The target was a DUF3887 domain-containing protein: MENNFGKLGANQIEALQKAQPIVDAILKAQDDGDYDTFCSYFEGALKQNITKDDFHKNQQNIENSMGKVIKTHFVTSLKRAGLVGLVYKCKFSKSDDDFMVTITFNDNSDPLMATGIWIS

The starting binder was a nanobody, numbered sequentially along its chain: EVQLVESGGGLVQPGGSLRLSCAASGFTFDSIYVIGWVRRAPGKGEELVARIYPFSGSTSYADSVKGRFTISADISKNTAYLQMNSLRVEDTAVYYCARMPLGYSLEGDPVDYWGQGTLVTVSS

Here is the predicted structure of the unmutated complex.
């Protein structure tokens, strides 16, 4: 069976190599409260749903309760129609808990654009 | 065990008001959970009508309810509320309390726990 990840590559390794710098940049922008950089990696429709005020409030909430990201460990990928999800286990500086961070990408965009991110 | 228990639904005439409550147990309101109200009317899909980030107090609303509904949370009681004013017949639906991870998504907000729902009927 083929392991085609659309424009992210032929397999999970290629997809991760292409997406990882973007994932790192998104997480850093979230940590830094850098709204413009954060939104630059997301599809335009999603940008309409992320106000600058909400972004800054969420960043402060995360930093105050969990801290900043200090480790990211890739766990797995998810393939859906038109999307690729990348799942990471993350440690934050103020918490002993493990958190899962999921980032989804449009599998047919150039440049590669994210379609969602969440912590659980 | 995570549980969300809704209350406050019922029958009300157009123009009336209701206040829904969502009592949470098995977790505390904190930085990574978002609480929302989702409604489902007969023959229609789900609509996220309101959400709140309990720690920051930030809120957002669907256009269909802006200016009429207010979501709030009391962290000390681990309870969220939806104040519904100026109710209309089209607000008739089952209202579900929902817990969502903190995040952004084009597919809509993922829900990891649902309440059982409370029926709101708006009719003369």
């Amino acid at each position: 069976m083929e392991n085609n990840f659309g424009k992210l590559g032929a397999n999970q390794i290629e997809a991760l190599q292409k997406a990882q710098p973007i994932v790192d940049a998104i997480l850093k922008a979230q940590d830094d409260g850098d709204y413009d950089t954060f939104c630059s990696y997301f599809e335009g429709a999603l940008k309409q749903n992320i106000t600058k005020d909400d972004f800054h409030k969420n960043q402060q909430n995360i930093e105050n309760s969990m801290g900043k990201v200090i480790k990211t460990h890739f766990v797995t990928s998810l393939k859906r129609a038109g999307l690729v999800g990348l799942v990471y286990k993350c440690k934050f500086s103020k918490s002993d808990d493990d958190f899962m961070v999921t980032i989804t990408f449009n599998d047919n965009s150039d440049p590669l654009m994210a379609t969602g991110i969440w912590i659980s | 065990e995570v549980q969300l228990v809704e209350s406050g639904g019922g029958l009300v005439q157009p123009g009336g008001s209701l206040r829904l409550s969502c009592a949470a147990s098995g977790f505390t309101f904190d930085s990574i959970y978002v609480i929302g109200w989702v409604r489902r009317a007969p023959g229609k899909g789900e609509e996220l009508v309101a959400r709140i980030y309990p720690f920051s107090g930030s809120t957002s609303y669907a256009d269909s309810v802006k200016g009429r509904f207010t979501i709030s949370a009391d962290i000390s009681k681990n309870t969220a509320y939806l104040q519904m004013n100026s109710l209309r017949v089209e607000d008739t639906a089952v209202y579900y309390c929902a817990r969502m991870p903190l995040g952004y998504s084009l597919e809509g907000d993922p829900v990891d726990y649902w309440g059982q729902g409370t029926l709101v009927t708006v009719s003369s």

All structures and binding effects described here were computed, not measured.

## Candidate 1

With Pro101Leu in the binder's CDR3, affinity was predicted to rise sharply. Like proline, leucine rested against target Trp118 and Ser120, but its longer, flexible side chain may have fitted them better. Contacts also shifted elsewhere, including a new salt bridge from binder Arg51 to target Asp54. This became the running best.

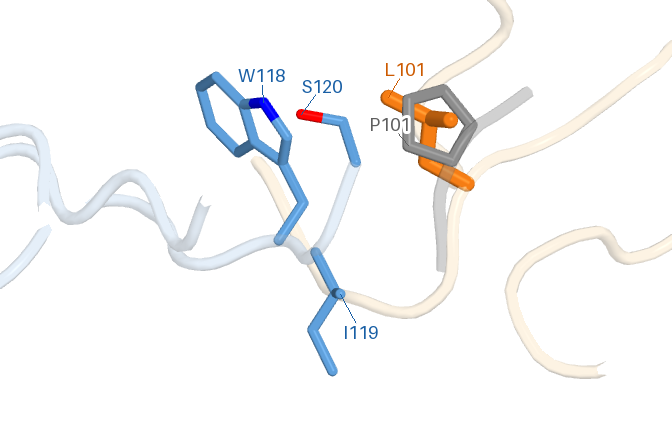
Pro101Leu, with the old side chain in gray, the new in orange, and target Trp118, Ile119 and Ser120 in blue. Each close-up shows one of several predicted models, with close polar atoms joined by dashes; the text goes by what most predictions agree on, which may be fewer bonds.

## Candidate 2

Phe55Lys and Ser58Asp in CDR2, together with Leu101Thr, amounted to a predicted loss for binding and were dropped. Binder Asp58 gained a hydrogen bond to target Asn61, but lysine gave up the contact with target Ser65, and threonine only grazed target Trp118 and Ser120. The lost packing probably outweighed the new bond.

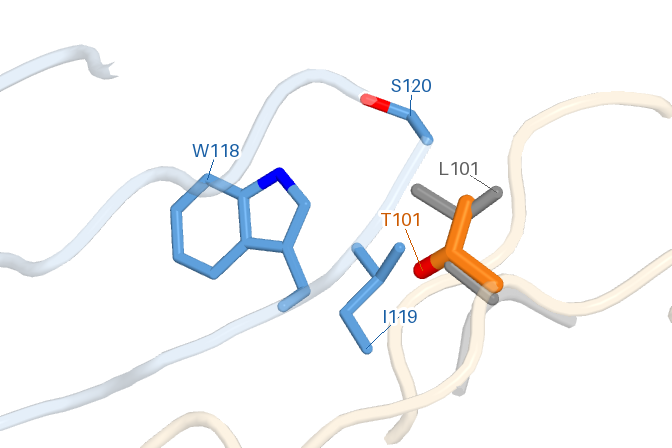
Leu101Thr beside target Trp118, Ile119 and Ser120.

## Candidate 3

In modelled binding, the CDR2 changes Arg51Lys, Phe55Tyr and Ser58Asp made the binder far superior to the running best. Lysine kept the salt bridge to target Asp54, and tyrosine reached target Asn64 as well as Ser65. Aspartate hydrogen-bonded to target Asn61 and lay against target Lys57, whose positive charge may have suited it. All three were carried forward, though their separate contributions were unknown.

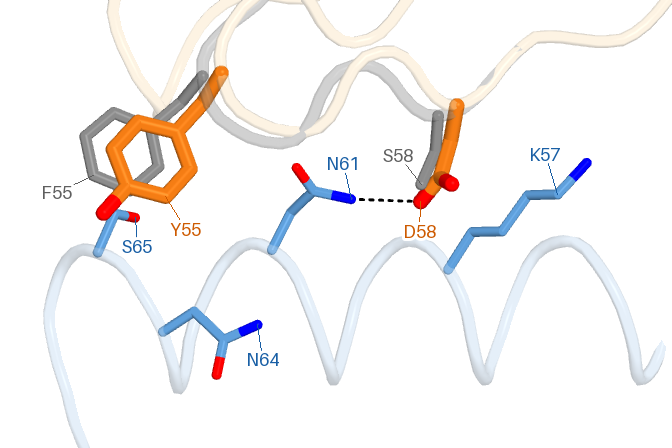
Phe55Tyr and Ser58Asp with target Lys57, Asn61, Asn64 and Ser65.

## Candidate 4

With Tyr55Pro, Leu101Phe, Tyr104Gln and Leu106Asp, affinity was expected to fall steeply. The candidate could not be placed reliably on the target and was discarded. Binder Tyr104 had nestled among target Phe38, Leu46, Ile50 and Phe55, and binder Leu106 against target Leu46 and Thr115. Polar replacements plausibly suited this greasy patch poorly, although the other changes may also have hurt.

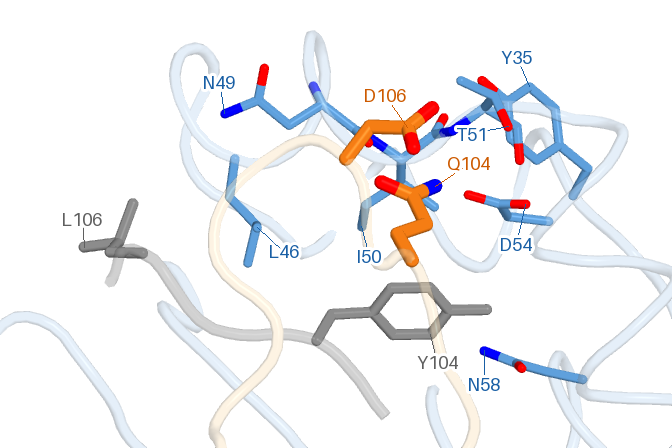
Tyr104Gln and Leu106Asp laid onto the earlier design's pose, near target Leu46, Ile50 and Asn58.

## Candidate 5

Tyr53Phe in CDR2 was a computed loss for binding and was not kept. Tyrosine had touched target Lys57, Asn58 and Asn61, with a hydrogen bond to Asn58. Without its hydroxyl, the ring lay against target Asn61 and Ser65, and binder Ser31 lost its hold on that serine. The hydroxyl seemed to position the ring in this setting.

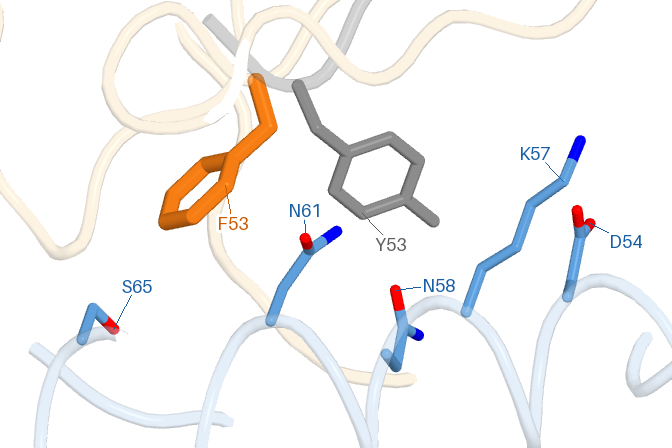
Tyr53Phe among target Lys57, Asn58, Asn61 and Ser65.

## Candidate 6

Leu106Thr in CDR3 left predicted binding on par with the running best. Leucine's packing against target Leu46 and Thr115, and its backbone bond to Thr115, gave way to a backbone hydrogen bond with target Asn49. The trade appeared roughly even, and leucine stayed.

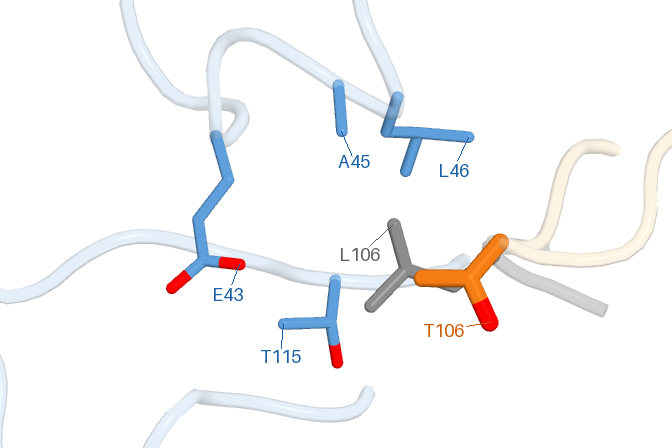
Leu106Thr near target Glu43, Ala45, Leu46 and Thr115.

## Candidate 7

After Lys51Arg, Tyr53Phe and Tyr55Phe, computed affinity dropped sharply. Arginine only brushed target Asp54, where lysine had formed a salt bridge, and binder position 53 again lost its bond to target Asn58. Binder Phe55 still met target Asn64 and Ser65, making the first two changes the likelier causes. None was kept.

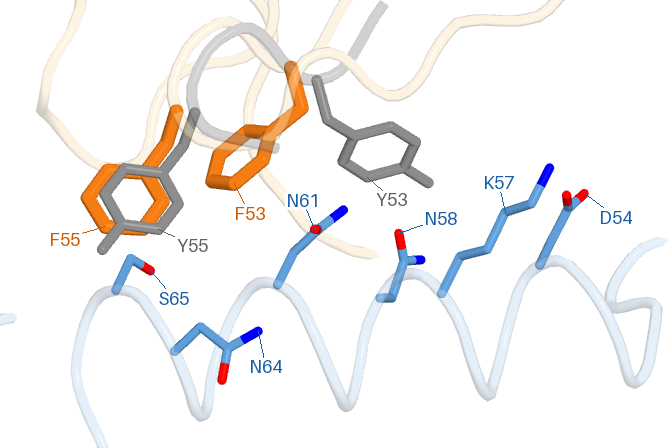
Tyr53Phe and Tyr55Phe with target Asn58, Asn61, Asn64 and Ser65.

## Candidate 8

Leu101Asn came out as a predicted loss for binding, so leucine remained. Asparagine still touched target Trp118 and added a hydrogen bond to the backbone of target Ile119, but lost target Ser120. An amide pays to shed its water, and one bond may not have covered that cost.

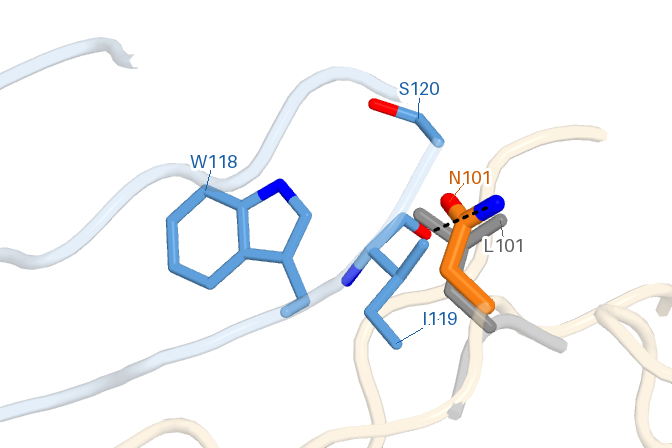
Leu101Asn against target Trp118, Ile119 and Ser120.

## Candidate 9

Ile32Ala in CDR1, with Leu101Gly and Tyr104Trp, made the binder inferior to the running best in modelled affinity. Tryptophan kept tyrosine's hydrophobic partners and added contact with target Asp54. However, alanine surrendered the packing against target Met66 and Phe99, and glycine that against target Trp118 and Ser120. The two truncations probably cost more than the larger ring could offer, and the set was dropped.

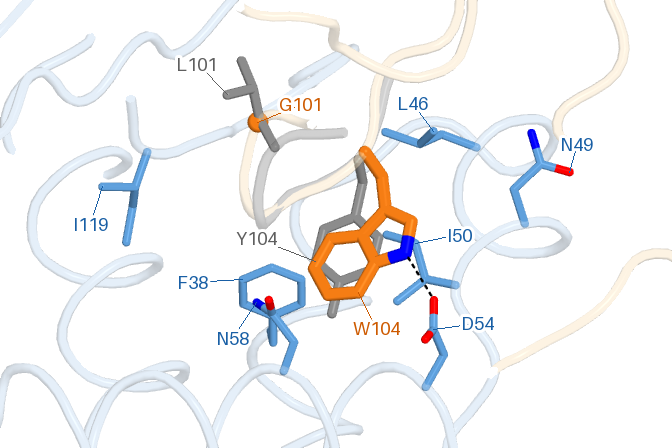
Tyr104Trp and Leu101Gly with target Phe38, Leu46, Ile50, Asp54 and Ile119.

## Candidate 10

With Ser105Trp in CDR3, affinity was predicted to decrease greatly. Serine had only skimmed the target, whereas tryptophan leaned on target Trp118. Meanwhile, binder Ser56 and Asp58 both lost their hydrogen bonds to target Asn61, suggesting that the added bulk shifted CDR2 out of position. Serine was retained.

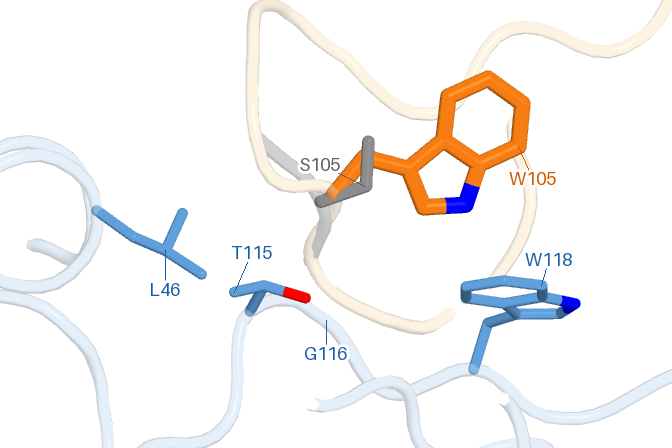
Ser105Trp beside target Leu46, Thr115, Gly116 and Trp118.

## Candidate 11

Gly103Tyr, Tyr104Phe, Ser105Arg and Leu106Val added up to a heavy computed loss and were discarded. The new tyrosine reached target Gln30, Ile62 and Ile119, among others, and valine preserved leucine's contacts. But phenylalanine lost target Phe38, Leu46 and Phe55, and CDR2 again lost hydrogen bonds to target Asn61. Bulkier neighbours may have levered the ring at binder position 104 out of its seat.

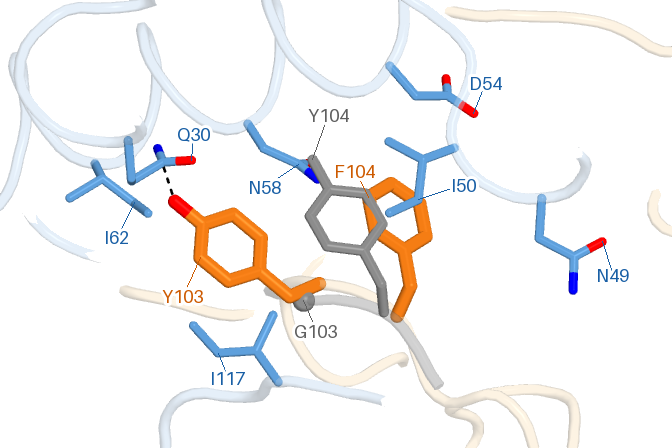
Tyr104Phe and Gly103Tyr with target Gln30, Ile50, Asp54, Ile62 and Ile117.

## Candidate 12

Val34Pro, Lys51Arg, Tyr53Phe and Tyr104Trp made the binder superior to the running best in predicted binding. Tryptophan covered target Phe38, Leu46, Ile50 and Phe55 and extended the packing to target Asp54 and Asn58, this time with binder Ile32 and Leu101 intact. Arginine traded the salt bridge for a hydrogen bond to target Asn58, perhaps replacing the one lost at binder position 53. Proline, in CDR1, made no lasting target contact.

All four were carried forward. The larger ring plausibly helped, but no candidate tested it alone.

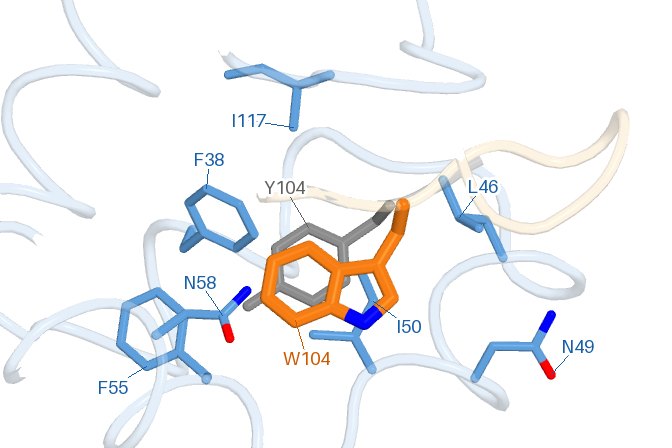
Tyr104Trp among target Phe38, Leu46, Ile50, Phe55 and Asn58.

## Candidate 13

With Tyr33Trp, Ser56Asp, Gly103Leu and Glu107Tyr, affinity was expected to plunge, and none was kept. Previously, binder Tyr33 had touched target Ser120, binder Ser56 had hydrogen-bonded to target Asn61, and binder Glu107 had formed a salt bridge with target Arg80. No dependable complex emerged, so contacts could not show which change mattered.

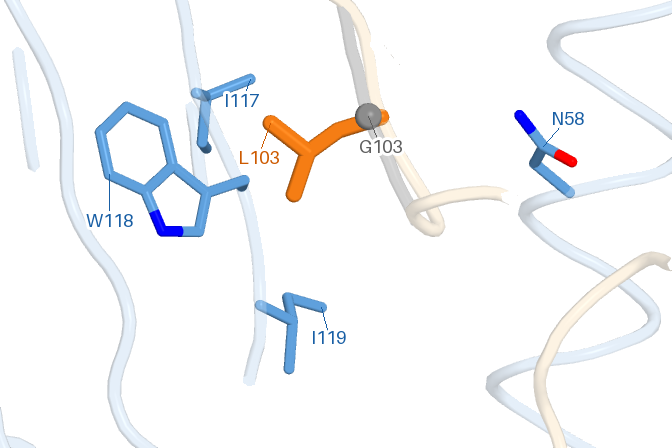
Gly103Leu near target Asn58, Ile117, Trp118 and Ile119.

## Candidate 14

Gly103Ile alone was a large predicted loss for binding, and its placement on the target was uncertain. Glycine had made little contact itself, but its neighbours, binder Leu102 and Trp104, paired backbone to backbone with target Ile119 and Ile117. That pairing probably depended on glycine's small size or backbone freedom. Glycine stayed.

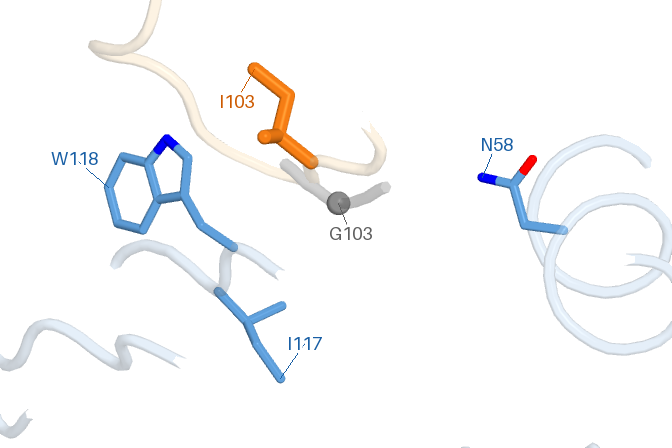
Gly103Ile beside target Asn58, Ile117 and Trp118.

## Candidate 15

Thr28Ser, Trp104Phe and Ser105Gly left the binder far inferior to the running best in computed affinity, and were dropped. Binder position 28 had no stable contact either way. Phenylalanine no longer reached target Leu46 or Asn58, and glycine lost the packing that serine now had with target Trp118. A smaller ring and a looser loop may both have contributed.

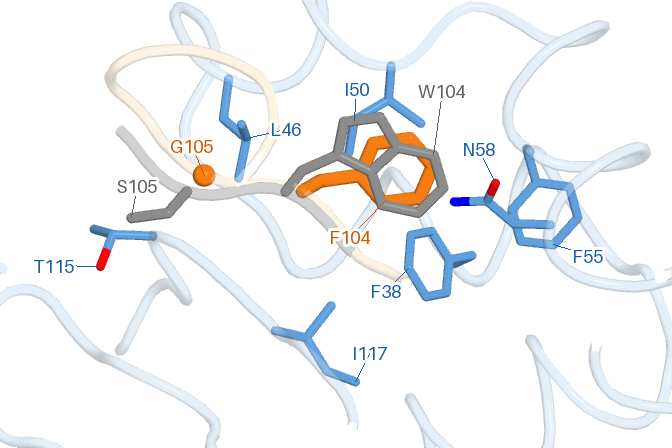
Trp104Phe and Ser105Gly with target Phe38, Leu46, Asn58 and Thr115.

## Candidate 16

After Asp30Gly, Ile32Phe, Phe53Tyr and Met100Leu, modelled affinity fell greatly, and the set was rejected. Binder Phe32 still met target Met66 and Phe99, binder Tyr53 added target Lys57, and binder positions 30 and 100 remained without steady contacts. Binder Arg51 lost its bond to target Asn58 and binder Trp104 its contact with target Asp54, but these shifts hardly explained so large a drop.

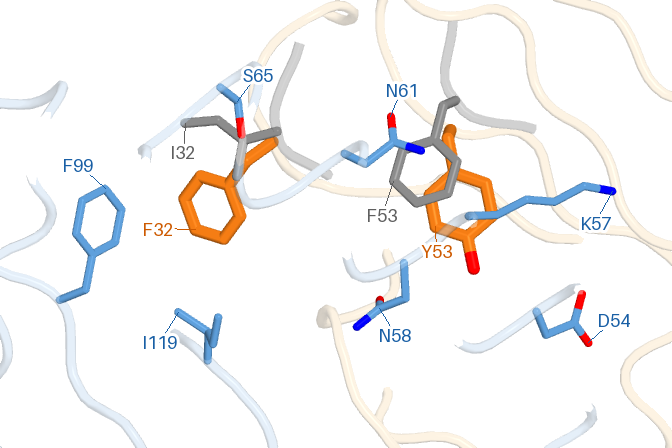
Ile32Phe and Phe53Tyr with target Lys57, Asn58, Asn61 and Phe99.

## The resulting design

Candidate 12 was best overall and was predicted to bind far better than the start. It carried Val34Pro, Tyr53Phe, Phe55Tyr, Ser58Asp, Pro101Leu and Tyr104Trp, and its interface was modelled with confidence.

Its sequence was: EVQLVESGGGLVQPGGSLRLSCAASGFTFDSIYPIGWVRRAPGKGEELVARIFPYSGDTSYADSVKGRFTISADISKNTAYLQMNSLRVEDTAVYYCARMLLGWSLEGDPVDYWGQGTLVTVSS

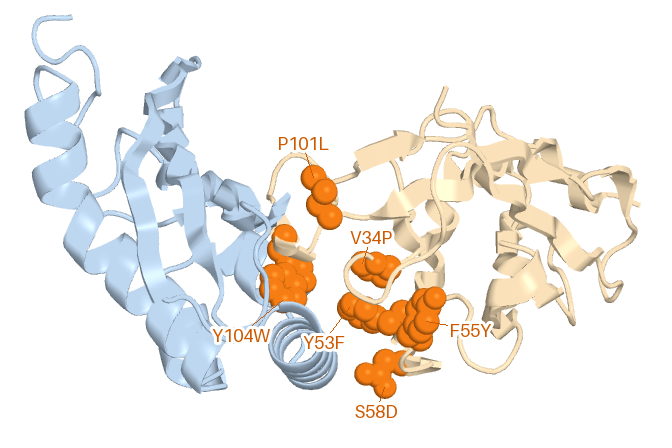
The whole final complex, with the target in pale blue, the binder in pale orange and side chains that differ from the start as orange spheres.

The predictions favored a CDR3 whose backbone at positions 102, 104 and 106 paired with target Ile119, Ile117 and Thr115. Around that pairing, they preferred leucine at 101 against target Trp118, glycine at 103, serine at 105, and a large aromatic at 104, tryptophan in the best design, against the hydrophobic patch around target Phe38. Binder position 106 tolerated threonine as well as leucine.

Outside CDR3, the favored designs kept binder Ile32 against target Met66 and Phe99, polar groups at binder 56 and 58 for target Asn61, and a hydrogen bond to target Asn58 from binder 51 or 53. The predictions argued against polar or tiny residues at binder 101, bulk at 103 or 105, and, judging only from combined changes, anything smaller than tyrosine at 104.